Designing an antibody against a RadC-like JAB domain

The target is a RadC-like JAB domain-containing protein from Stakelama, and the sequence used here may be one domain of it. The binder is an antibody Fv, made of heavy-chain and light-chain variable domains.

Target sequence: MQPTLRACNDVRMIALAGIVPDPGTLPHFFAPLARARKELAVFAYRNRRGMLIGLRHCHGGLDETILPLRSVVRDALALNAASIMIAHNHPSGMSQPSKADCETTRLIARTLRPIGLWLADHWVVGREDSSSFLALGLL

Starting design: VH: QVQLVQSGAEVKKPGASVKVSCKASGYNFESHTIHWVRQAPGQGLEWMGWIMPELGFTNFAQIFQGRVTLTRDTSISTAYMDLNRLKSDDTAVYYCARVTHRESIHHKLAFDVWGAGTTVTVSS VL: DIQMTQSPSSLSASVGDRVTITCQASQDISKYLNWYQQQPGKAPKLLIYDASTLQTGVPSRFSGSGSGTDFTFTISSLQPEDIGTYYCQQFYYGLTFGGGTKLEIK

The two are predicted to dock like this:
Amino acid sequence: MQPTLRACNDVRMIALAGIVPDPGTLPHFFAPLARARKELAVFAYRNRRGMLIGLRHCHGGLDETILPLRSVVRDALALNAASIMIAHNHPSGMSQPSKADCETTRLIARTLRPIGLWLADHWVVGREDSSSFLALGLL
Amino acid sequence: QVQLVQSGAEVKKPGASVKVSCKASGYNFESHTIHWVRQAPGQGLEWMGWIMPELGFTNFAQIFQGRVTLTRDTSISTAYMDLNRLKSDDTAVYYCARVTHRESIHHKLAFDVWGAGTTVTVSS
Amino acid sequence: DIQMTQSPSSLSASVGDRVTITCQASQDISKYLNWYQQQPGKAPKLLIYDASTLQTGVPSRFSGSGSGTDFTFTISSLQPEDIGTYYCQQFYYGLTFGGGTKLEIK
Repeated sequence: MQPTLRACNDVRMIALAGIVPDPGTLPHFFAPLARARKELAVFAYRNRRGMLIGLRHCHGGLDETILPLRSVVRDALALNAASIMIAHNHPSGMSQPSKADCETTRLIARTLRPIGLWLADHWVVGREDSSSFLALGLL
Repeated sequence: QVQLVQSGAEVKKPGASVKVSCKASGYNFESHTIHWVRQAPGQGLEWMGWIMPELGFTNFAQIFQGRVTLTRDTSISTAYMDLNRLKSDDTAVYYCARVTHRESIHHKLAFDVWGAGTTVTVSS
Repeated sequence: DIQMTQSPSSLSASVGDRVTITCQASQDISKYLNWYQQQPGKAPKLLIYDASTLQTGVPSRFSGSGSGTDFTFTISSLQPEDIGTYYCQQFYYGLTFGGGTKLEIK
């Protein structure tokens, strides 16, 4: 029985051309989230040089993706990642972080710190604009 | 019988655009990233970019930024590569290839299936 | 970008010879290196992935080794059908092919 068909997609090694930019700028490859009709969360794994070395995506809101956090940590350790970047959209098209977004992001950041990983940024991708947790002072 | 079937040869004039198709069969199209690689006559392989069919995420080699567009239609399991403002040095065979996909933490990342290639000739 | 330097650019060998091709990465890519064969007029074909793992259906005379920055591809006993161009390709960060090694039979 294949257990992965119902929740999140697997980590895909998408260590391809381009570096995930510094947190002040939305990476171009997240752009499709702006027009997604469903809520999606994307976890991007980065090495010590900030290079994208893996990607996992999940359907549902950040709190609804529930935790792939164990899976995210396992992936990061297997990939020898140094940091994680998160992006998600709201079906409404609004880029403002929700209360649940902030609570979940804080939990993730606290979970990663003791094991030597850090949350580099979290982007909320809207139709008109995007918000960075780092730029908003919410990390 | 996993395969990628590409559209036929194209002859274009400088300044025109070309659209090459790559139809997948024998596997779940949304499970694997599709890459585009070209090869000019007598030259090596040059990576152009990739598309993640499920979500439509793309990335491109820096030299193709602004000239290449990668799209897909998941309903017919087909990926597309558009290259605009064609120059004579864009004359090449254009390949699509899929990347292996594993649920294992020991990821095999390689082009395990290639299309046969599409020759694009750009001449006056 | 990670640059891949492949040597030699061409070589000629006789049937039965041991052939060695090398590939050097400009930075540590661990074992994330693949080898492809492209016979004349055909699309590339995967031979080896993760530096040393033979793809299913590939003859055992082909092998690969190395990690970090230095990688070697070997054909233990050259056959007539092995003519073509061989490419290494890193898949650690971005994607870069080596310049290719054209293999001819004497």

Numbering runs sequentially along each chain and follows no antibody scheme. The site on the target includes a strand from Ile14 to Ile19, loop residues such as Arg12 and Arg49, a helical patch from Phe29 to Leu33, and further strand residues including Met51, Leu55 and His57.

All structures and effects on binding described here are computed predictions, with no laboratory measurement behind them. Each trial is compared with the reference, the best design so far. At first this is the starting design, which cannot be placed on the target with confidence.

What happens with heavy-chain L55D in CDR-H2 and light-chain Y93W in CDR-L3?

Result: The pair is predicted to impair binding. One change turns a hydrophobic side chain into an acid, and the other enlarges an aromatic ring. Neither design has a reliable pose, so contacts cannot explain the difference.

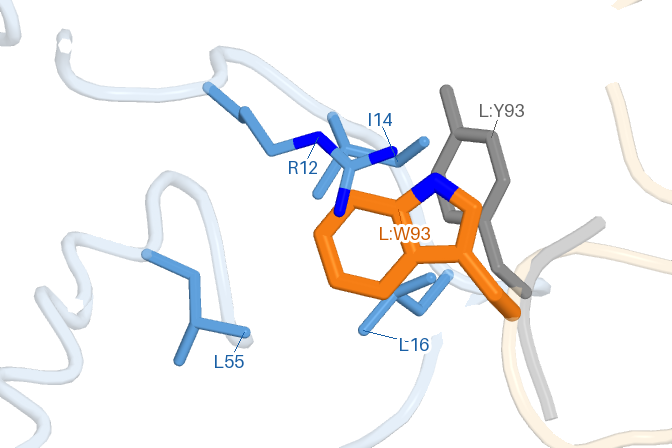
Light-chain Y93W, with the old binder laid onto the new pose near target Arg12, Ile14, Leu16 and Leu55; old side chains are gray, new ones orange and target residues blue. Each close-up shows one of several predicted models, with close polar atoms joined by dashes; a bond that most other predictions lack is treated as absent in the text.

How does a positive charge fare, with heavy-chain S31Q/L55R in CDR-H1 and CDR-H2?

Result: This variant is inferior by the score. Both new side chains are long and polar, but the antibody's placement stays uncertain, and neither can be assigned a partner.

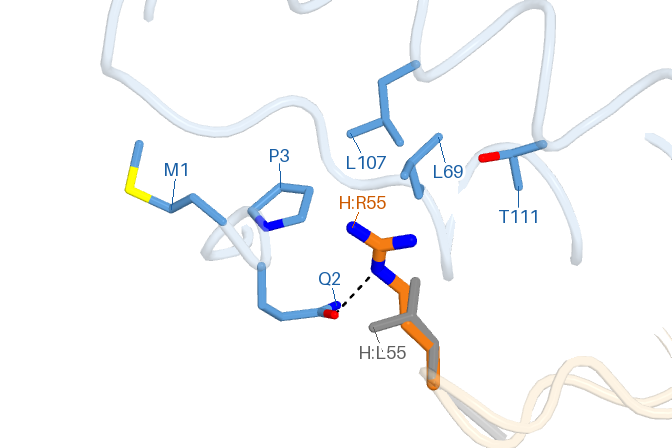
Heavy-chain L55R, with the old binder laid onto the new pose near target Met1, Gln2, Pro3 and Leu69.

What about heavy-chain M52L/L55S, both in CDR-H2?

Result: The design is predicted to bind worse. Position 52 stays hydrophobic while position 55 becomes small and polar. With no trustworthy pose to interpret, the cause is unclear, and the starting design remains the reference.

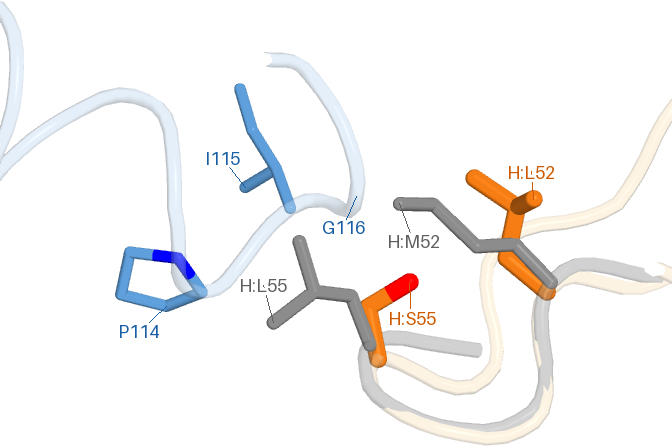
Heavy-chain M52L/L55S, with the old binder laid onto the new pose near target Pro114, Ile115 and Gly116.

What follows from moving an arginine along CDR-H3, with heavy-chain R102T/H107R?

Result: These changes are predicted to improve binding, and both are carried forward. A confident pose appears, with heavy-chain Thr102 and Arg107 both resting against target Met13. Threonine's methyl group and arginine's carbon stem can each pack against methionine, which may help the loop settle. The trial does not separate their contributions.

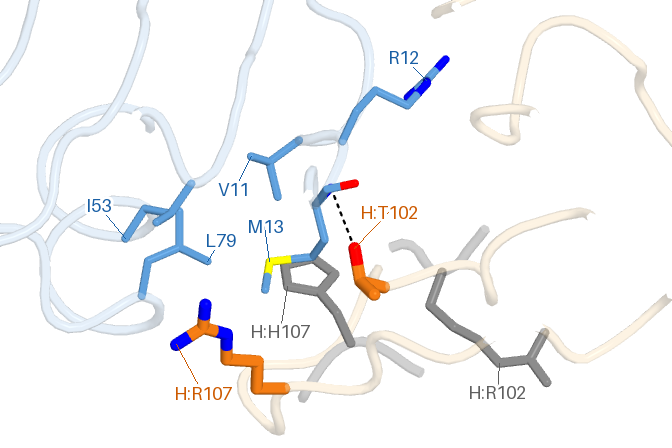
Heavy-chain R102T/H107R, with target Val11, Arg12, Met13, Ile53 and Leu79.

How do the smaller side chains of heavy-chain L55A and light-chain Y93N perform?

Result: Predicted binding is far worse. In the reference, heavy-chain Leu55 lies against target His57, and light-chain Tyr93 against target Arg49 and Met51. The variant has no dependable pose, plausibly because shortening both side chains removes packing at two separate places. The pair is dropped.

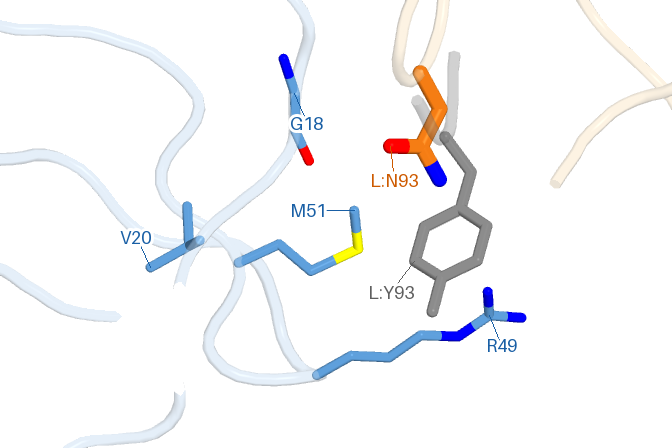
Light-chain Y93N, with target Gly18, Val20, Arg49 and Met51.

What do heavy-chain E103R in CDR-H3 and light-chain Y93V do together?

Result: The variant is far inferior by the score, and its pose becomes uncertain. Heavy-chain Glu103 only grazes target Asp10 in the reference, so an arginine might seem a natural partner for that acid. However, target Arg12 is close by in the sequence and could repel it. Valine also lacks the reach of light-chain Tyr93 toward target Arg49 and Met51. Either change could be responsible.

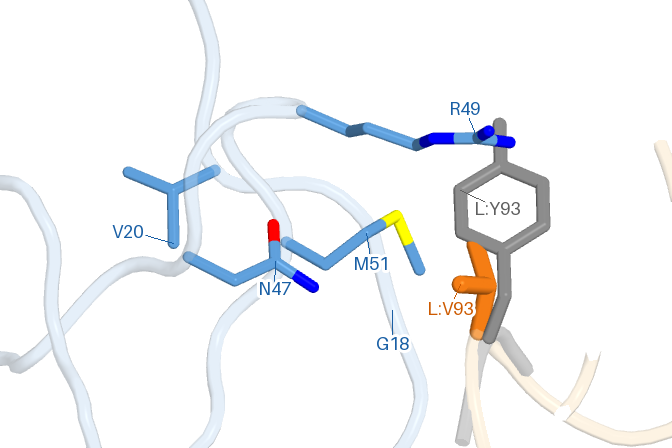
Light-chain Y93V, with target Gly18, Val20, Asn47, Arg49 and Met51.

Where does light-chain Y92W/Y93K, at neighbouring CDR-L3 positions, lead?

Result: It is predicted to impair binding, so the reference stands. Light-chain Trp92 merely brushes target Met51, much as the tyrosine brushed Asn47. Light-chain Lys93 keeps the packing on Met51 but loses Arg49, perhaps through repulsion between like charges. Elsewhere, heavy-chain His101 gains contact with target Arg12, but heavy-chain Trp50 loses its hydrogen bond to the backbone of target Ala15, and heavy-chain Arg107 leaves target Met13.

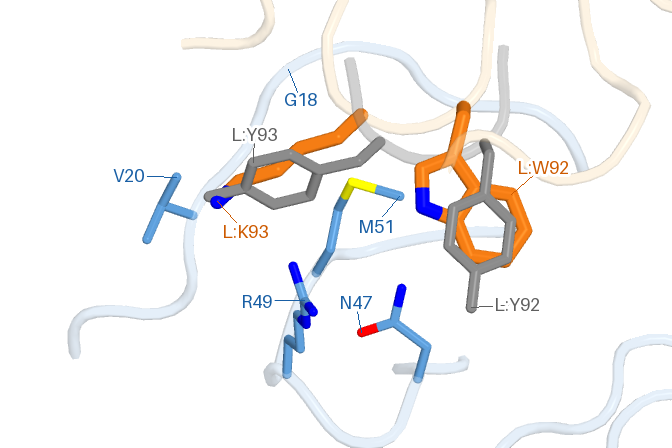
Light-chain Y92W/Y93K, with target Gly18, Val20, Asn47, Arg49 and Met51.

What is the effect of heavy-chain L55Q/L109Y, in CDR-H2 and CDR-H3?

Result: The design is predicted to bind much worse and cannot be placed reliably. In the reference, heavy-chain Leu109 fits along target Met13, Ile14 and Ala15, where a tyrosine may be too bulky. Glutamine simultaneously replaces the leucine touching target His57, so the cost cannot be pinned on one position.

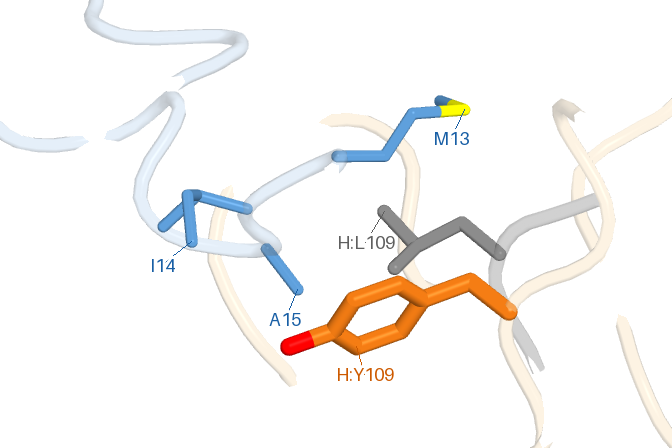
Heavy-chain L109Y, with target Met13, Ile14 and Ala15.

How does the conservative pair light-chain Y92F/L95M in CDR-L3 compare?

Result: It is inferior by the score. Without its hydroxyl, light-chain residue 92 loses its faint contact with target Asn47. Light-chain Met95 skims only target Ala17, where leucine skimmed Ala15 too. Heavy-chain Trp50 gains packing on target Ala15, and light-chain Tyr93 on Asn47. These gains apparently fail to offset the losses, which include the hydrogen bond from the heavy-chain Glu30 backbone to target Arg12 and the contact of heavy-chain Arg107 with Met13.

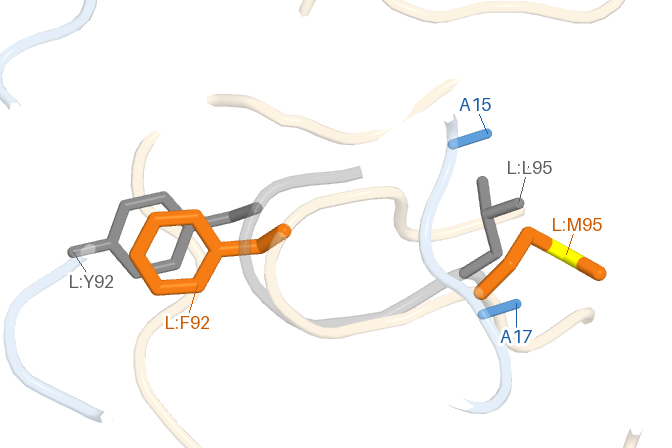
Light-chain Y92F/L95M, with target Ala15 and Ala17.

What happens when CDR-L3 receives light-chain G94N/L95Y?

Result: The pair is predicted to improve binding greatly, and this design becomes the reference. The pose shifts. Light-chain Gly94 made a backbone-to-backbone hydrogen bond with target Leu16, and Asn94 now makes one with Gly18. Light-chain Tyr95 packs against target Ala17, which leucine hardly reached.

Heavy-chain Trp50 moves from target Ile14 to Ile19, and heavy-chain Met52 gains packing on target Ile14 and Leu55. Heavy-chain Trp47 gives up target Ala17, and the heavy-chain Glu30 backbone loses its bond to Arg12. A reasonable inference is that a less flexible residue at 94 and a broad ring over the small alanine favor a better alignment along the strand, though neither change is tested alone.

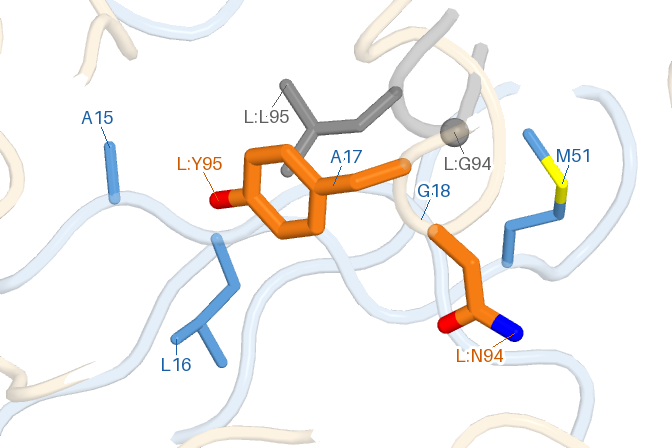
Light-chain G94N/L95Y, with target Ala15, Leu16, Ala17, Gly18 and Met51.

What comes of adding two positive charges, heavy-chain L55K/L109R?

Result: Predicted binding is much worse, and confidence in the pose disappears. In the reference, heavy-chain Leu109 now sits against target Ala15 and Leu16, while heavy-chain Leu55 still meets target His57. Burying a charge against nonpolar residues is costly, so arginine at 109 is a plausible cause, although the lysine may contribute.

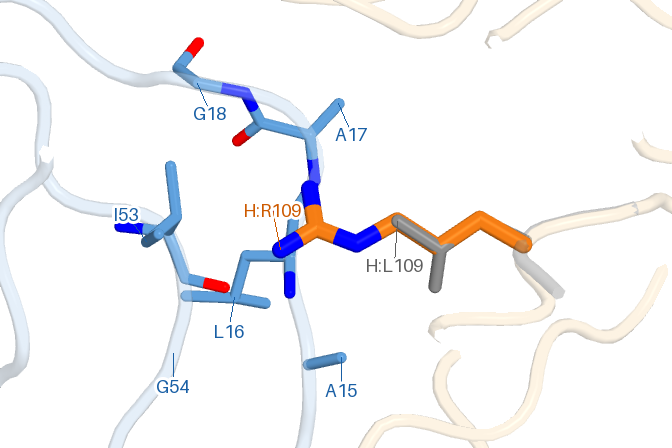
Heavy-chain L109R, with the variant laid onto the earlier design's pose near target Ala15, Leu16, Ala17 and Ile53.

How does CDR-H2 respond to heavy-chain L55H/F57L?

Result: This variant is far inferior by the score. Heavy-chain Phe57 in the reference nestles among target Phe29, Phe30, Pro32, Leu33, Val42 and Leu55. Leucine is hydrophobic too, but probably fills that pocket less well than a flat ring. With histidine also replacing the leucine beside target His57, no reliable pose remains.

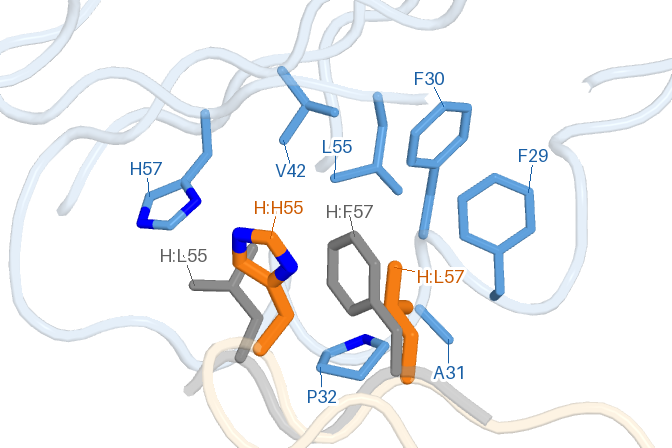
Heavy-chain L55H/F57L, with the variant laid onto the earlier design's pose near target Phe29, Phe30, Pro32, Val42, Leu55 and His57.

What if the tyrosine moves within CDR-L3, through light-chain F91Y/Y95L?

Result: The move is predicted to impair binding severely. Light-chain Phe91 lightly touches target Ala17 and Gly18, whereas Tyr91 makes no lasting contact. Back as leucine, light-chain residue 95 again only skims Ala17. A new salt bridge between heavy-chain Glu54 and target Arg12 does not compensate. Since light-chain Asn94 is still present, this hints that the ring at 95 matters, but the change at 91 prevents a firm conclusion.

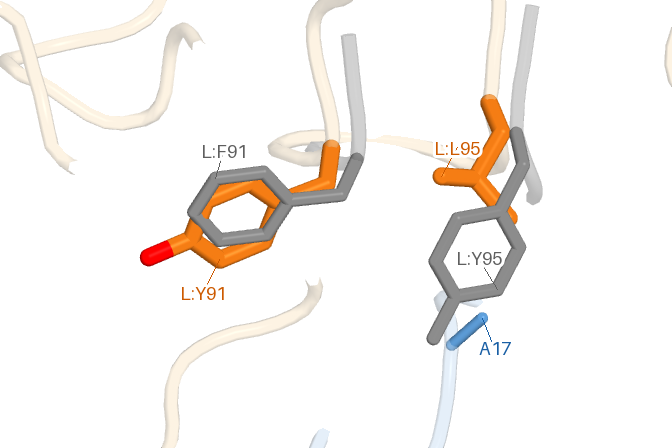
Light-chain F91Y/Y95L, with target Ala17.

What does heavy-chain F57Y/T58M do in CDR-H2?

Result: The design is predicted to bind far worse and is set aside. Heavy-chain Tyr57 keeps target Phe29, Pro32 and Leu55 but loses Phe30, Leu33 and Val42, suggesting that the pocket accommodates a hydroxyl poorly. The backbone of heavy-chain Thr58 was hydrogen-bonded to target His28, while Met58 only brushes Phe29. Heavy-chain Met52 also loses target Leu55, so the disturbance extends along the loop.

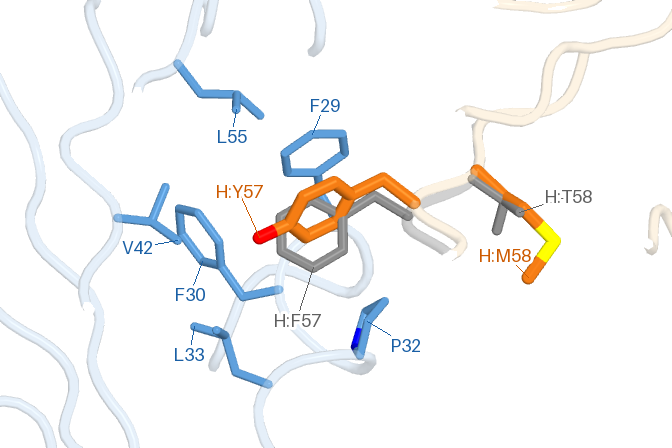
Heavy-chain F57Y/T58M, with target Phe29, Phe30, Pro32, Leu33, Val42 and Leu55.

How do heavy-chain S31E in CDR-H1 and light-chain Y93Q in CDR-L3 fare?

Result: The pair is superior by the score, and both changes are kept. Heavy-chain Ser31 had no stable partner, while the longer, negative Glu31 forms a salt bridge with target Arg12. Light-chain Gln93 preserves the tyrosine's packing on target Val20 and Met51. The salt bridge is the likelier source of the gain, though this trial does not isolate it.

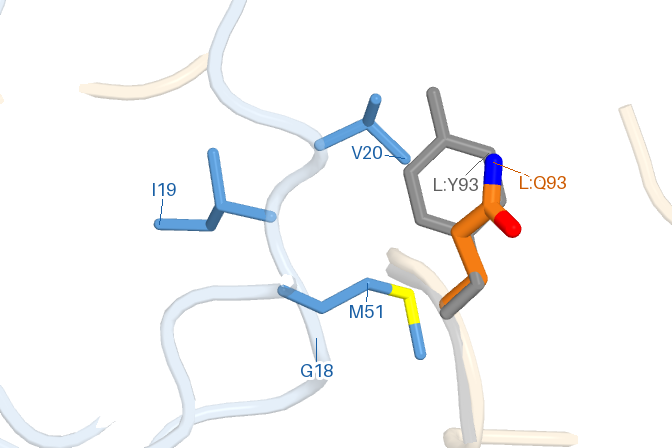
Light-chain Y93Q, with target Gly18, Ile19, Val20 and Met51.

That design is the best overall and is predicted to bind far better than the start, with a confidently modelled interface. It carries heavy-chain S31E/R102T/H107R and light-chain Y93Q/G94N/L95Y.

Final design: VH: QVQLVQSGAEVKKPGASVKVSCKASGYNFEEHTIHWVRQAPGQGLEWMGWIMPELGFTNFAQIFQGRVTLTRDTSISTAYMDLNRLKSDDTAVYYCARVTHTESIHRKLAFDVWGAGTTVTVSS VL: DIQMTQSPSSLSASVGDRVTITCQASQDISKYLNWYQQQPGKAPKLLIYDASTLQTGVPSRFSGSGSGTDFTFTISSLQPEDIGTYYCQQFYQNYTFGGGTKLEIK

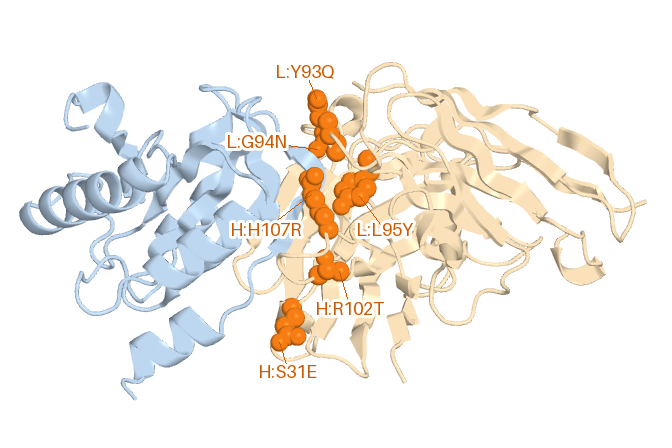
The whole final complex, with the target pale blue, the binder pale orange and side chains that differ from the start as orange spheres.

What, then, does this target want from a binder? The predictions favor hydrophobic packing from CDR-H2, with heavy-chain Phe57 in the pocket around target Phe29 and Leu33, Trp50 on target Leu16, Ile19 and Phe29, and Met52 on target Ile14 and Leu55. Heavy-chain Leu55 belongs beside target His57, since every replacement fares worse, although always alongside another change.

Along the target strand, they favor backbone hydrogen bonds from light-chain Tyr92 and Asn94 to Gly18, a ring at light-chain 95 over Ala17, and heavy-chain Leu109 on Ala15 and Leu16. Heavy-chain Arg107 bonds to the backbone of target Leu16 and packs on Ile53. At the edges, acids at heavy-chain 31 and 103 pair with target Arg12, light-chain Tyr92 offers a hydrogen bond to target Arg49, and an uncharged light-chain Gln93 reaches target Val20 and Met51.

On the evidence of these paired changes, the predictions discourage a smaller or hydroxylated residue at heavy-chain 57, bulk or charge at heavy-chain 109, and positive charge at heavy-chain 103 or light-chain 93, near the target's arginines.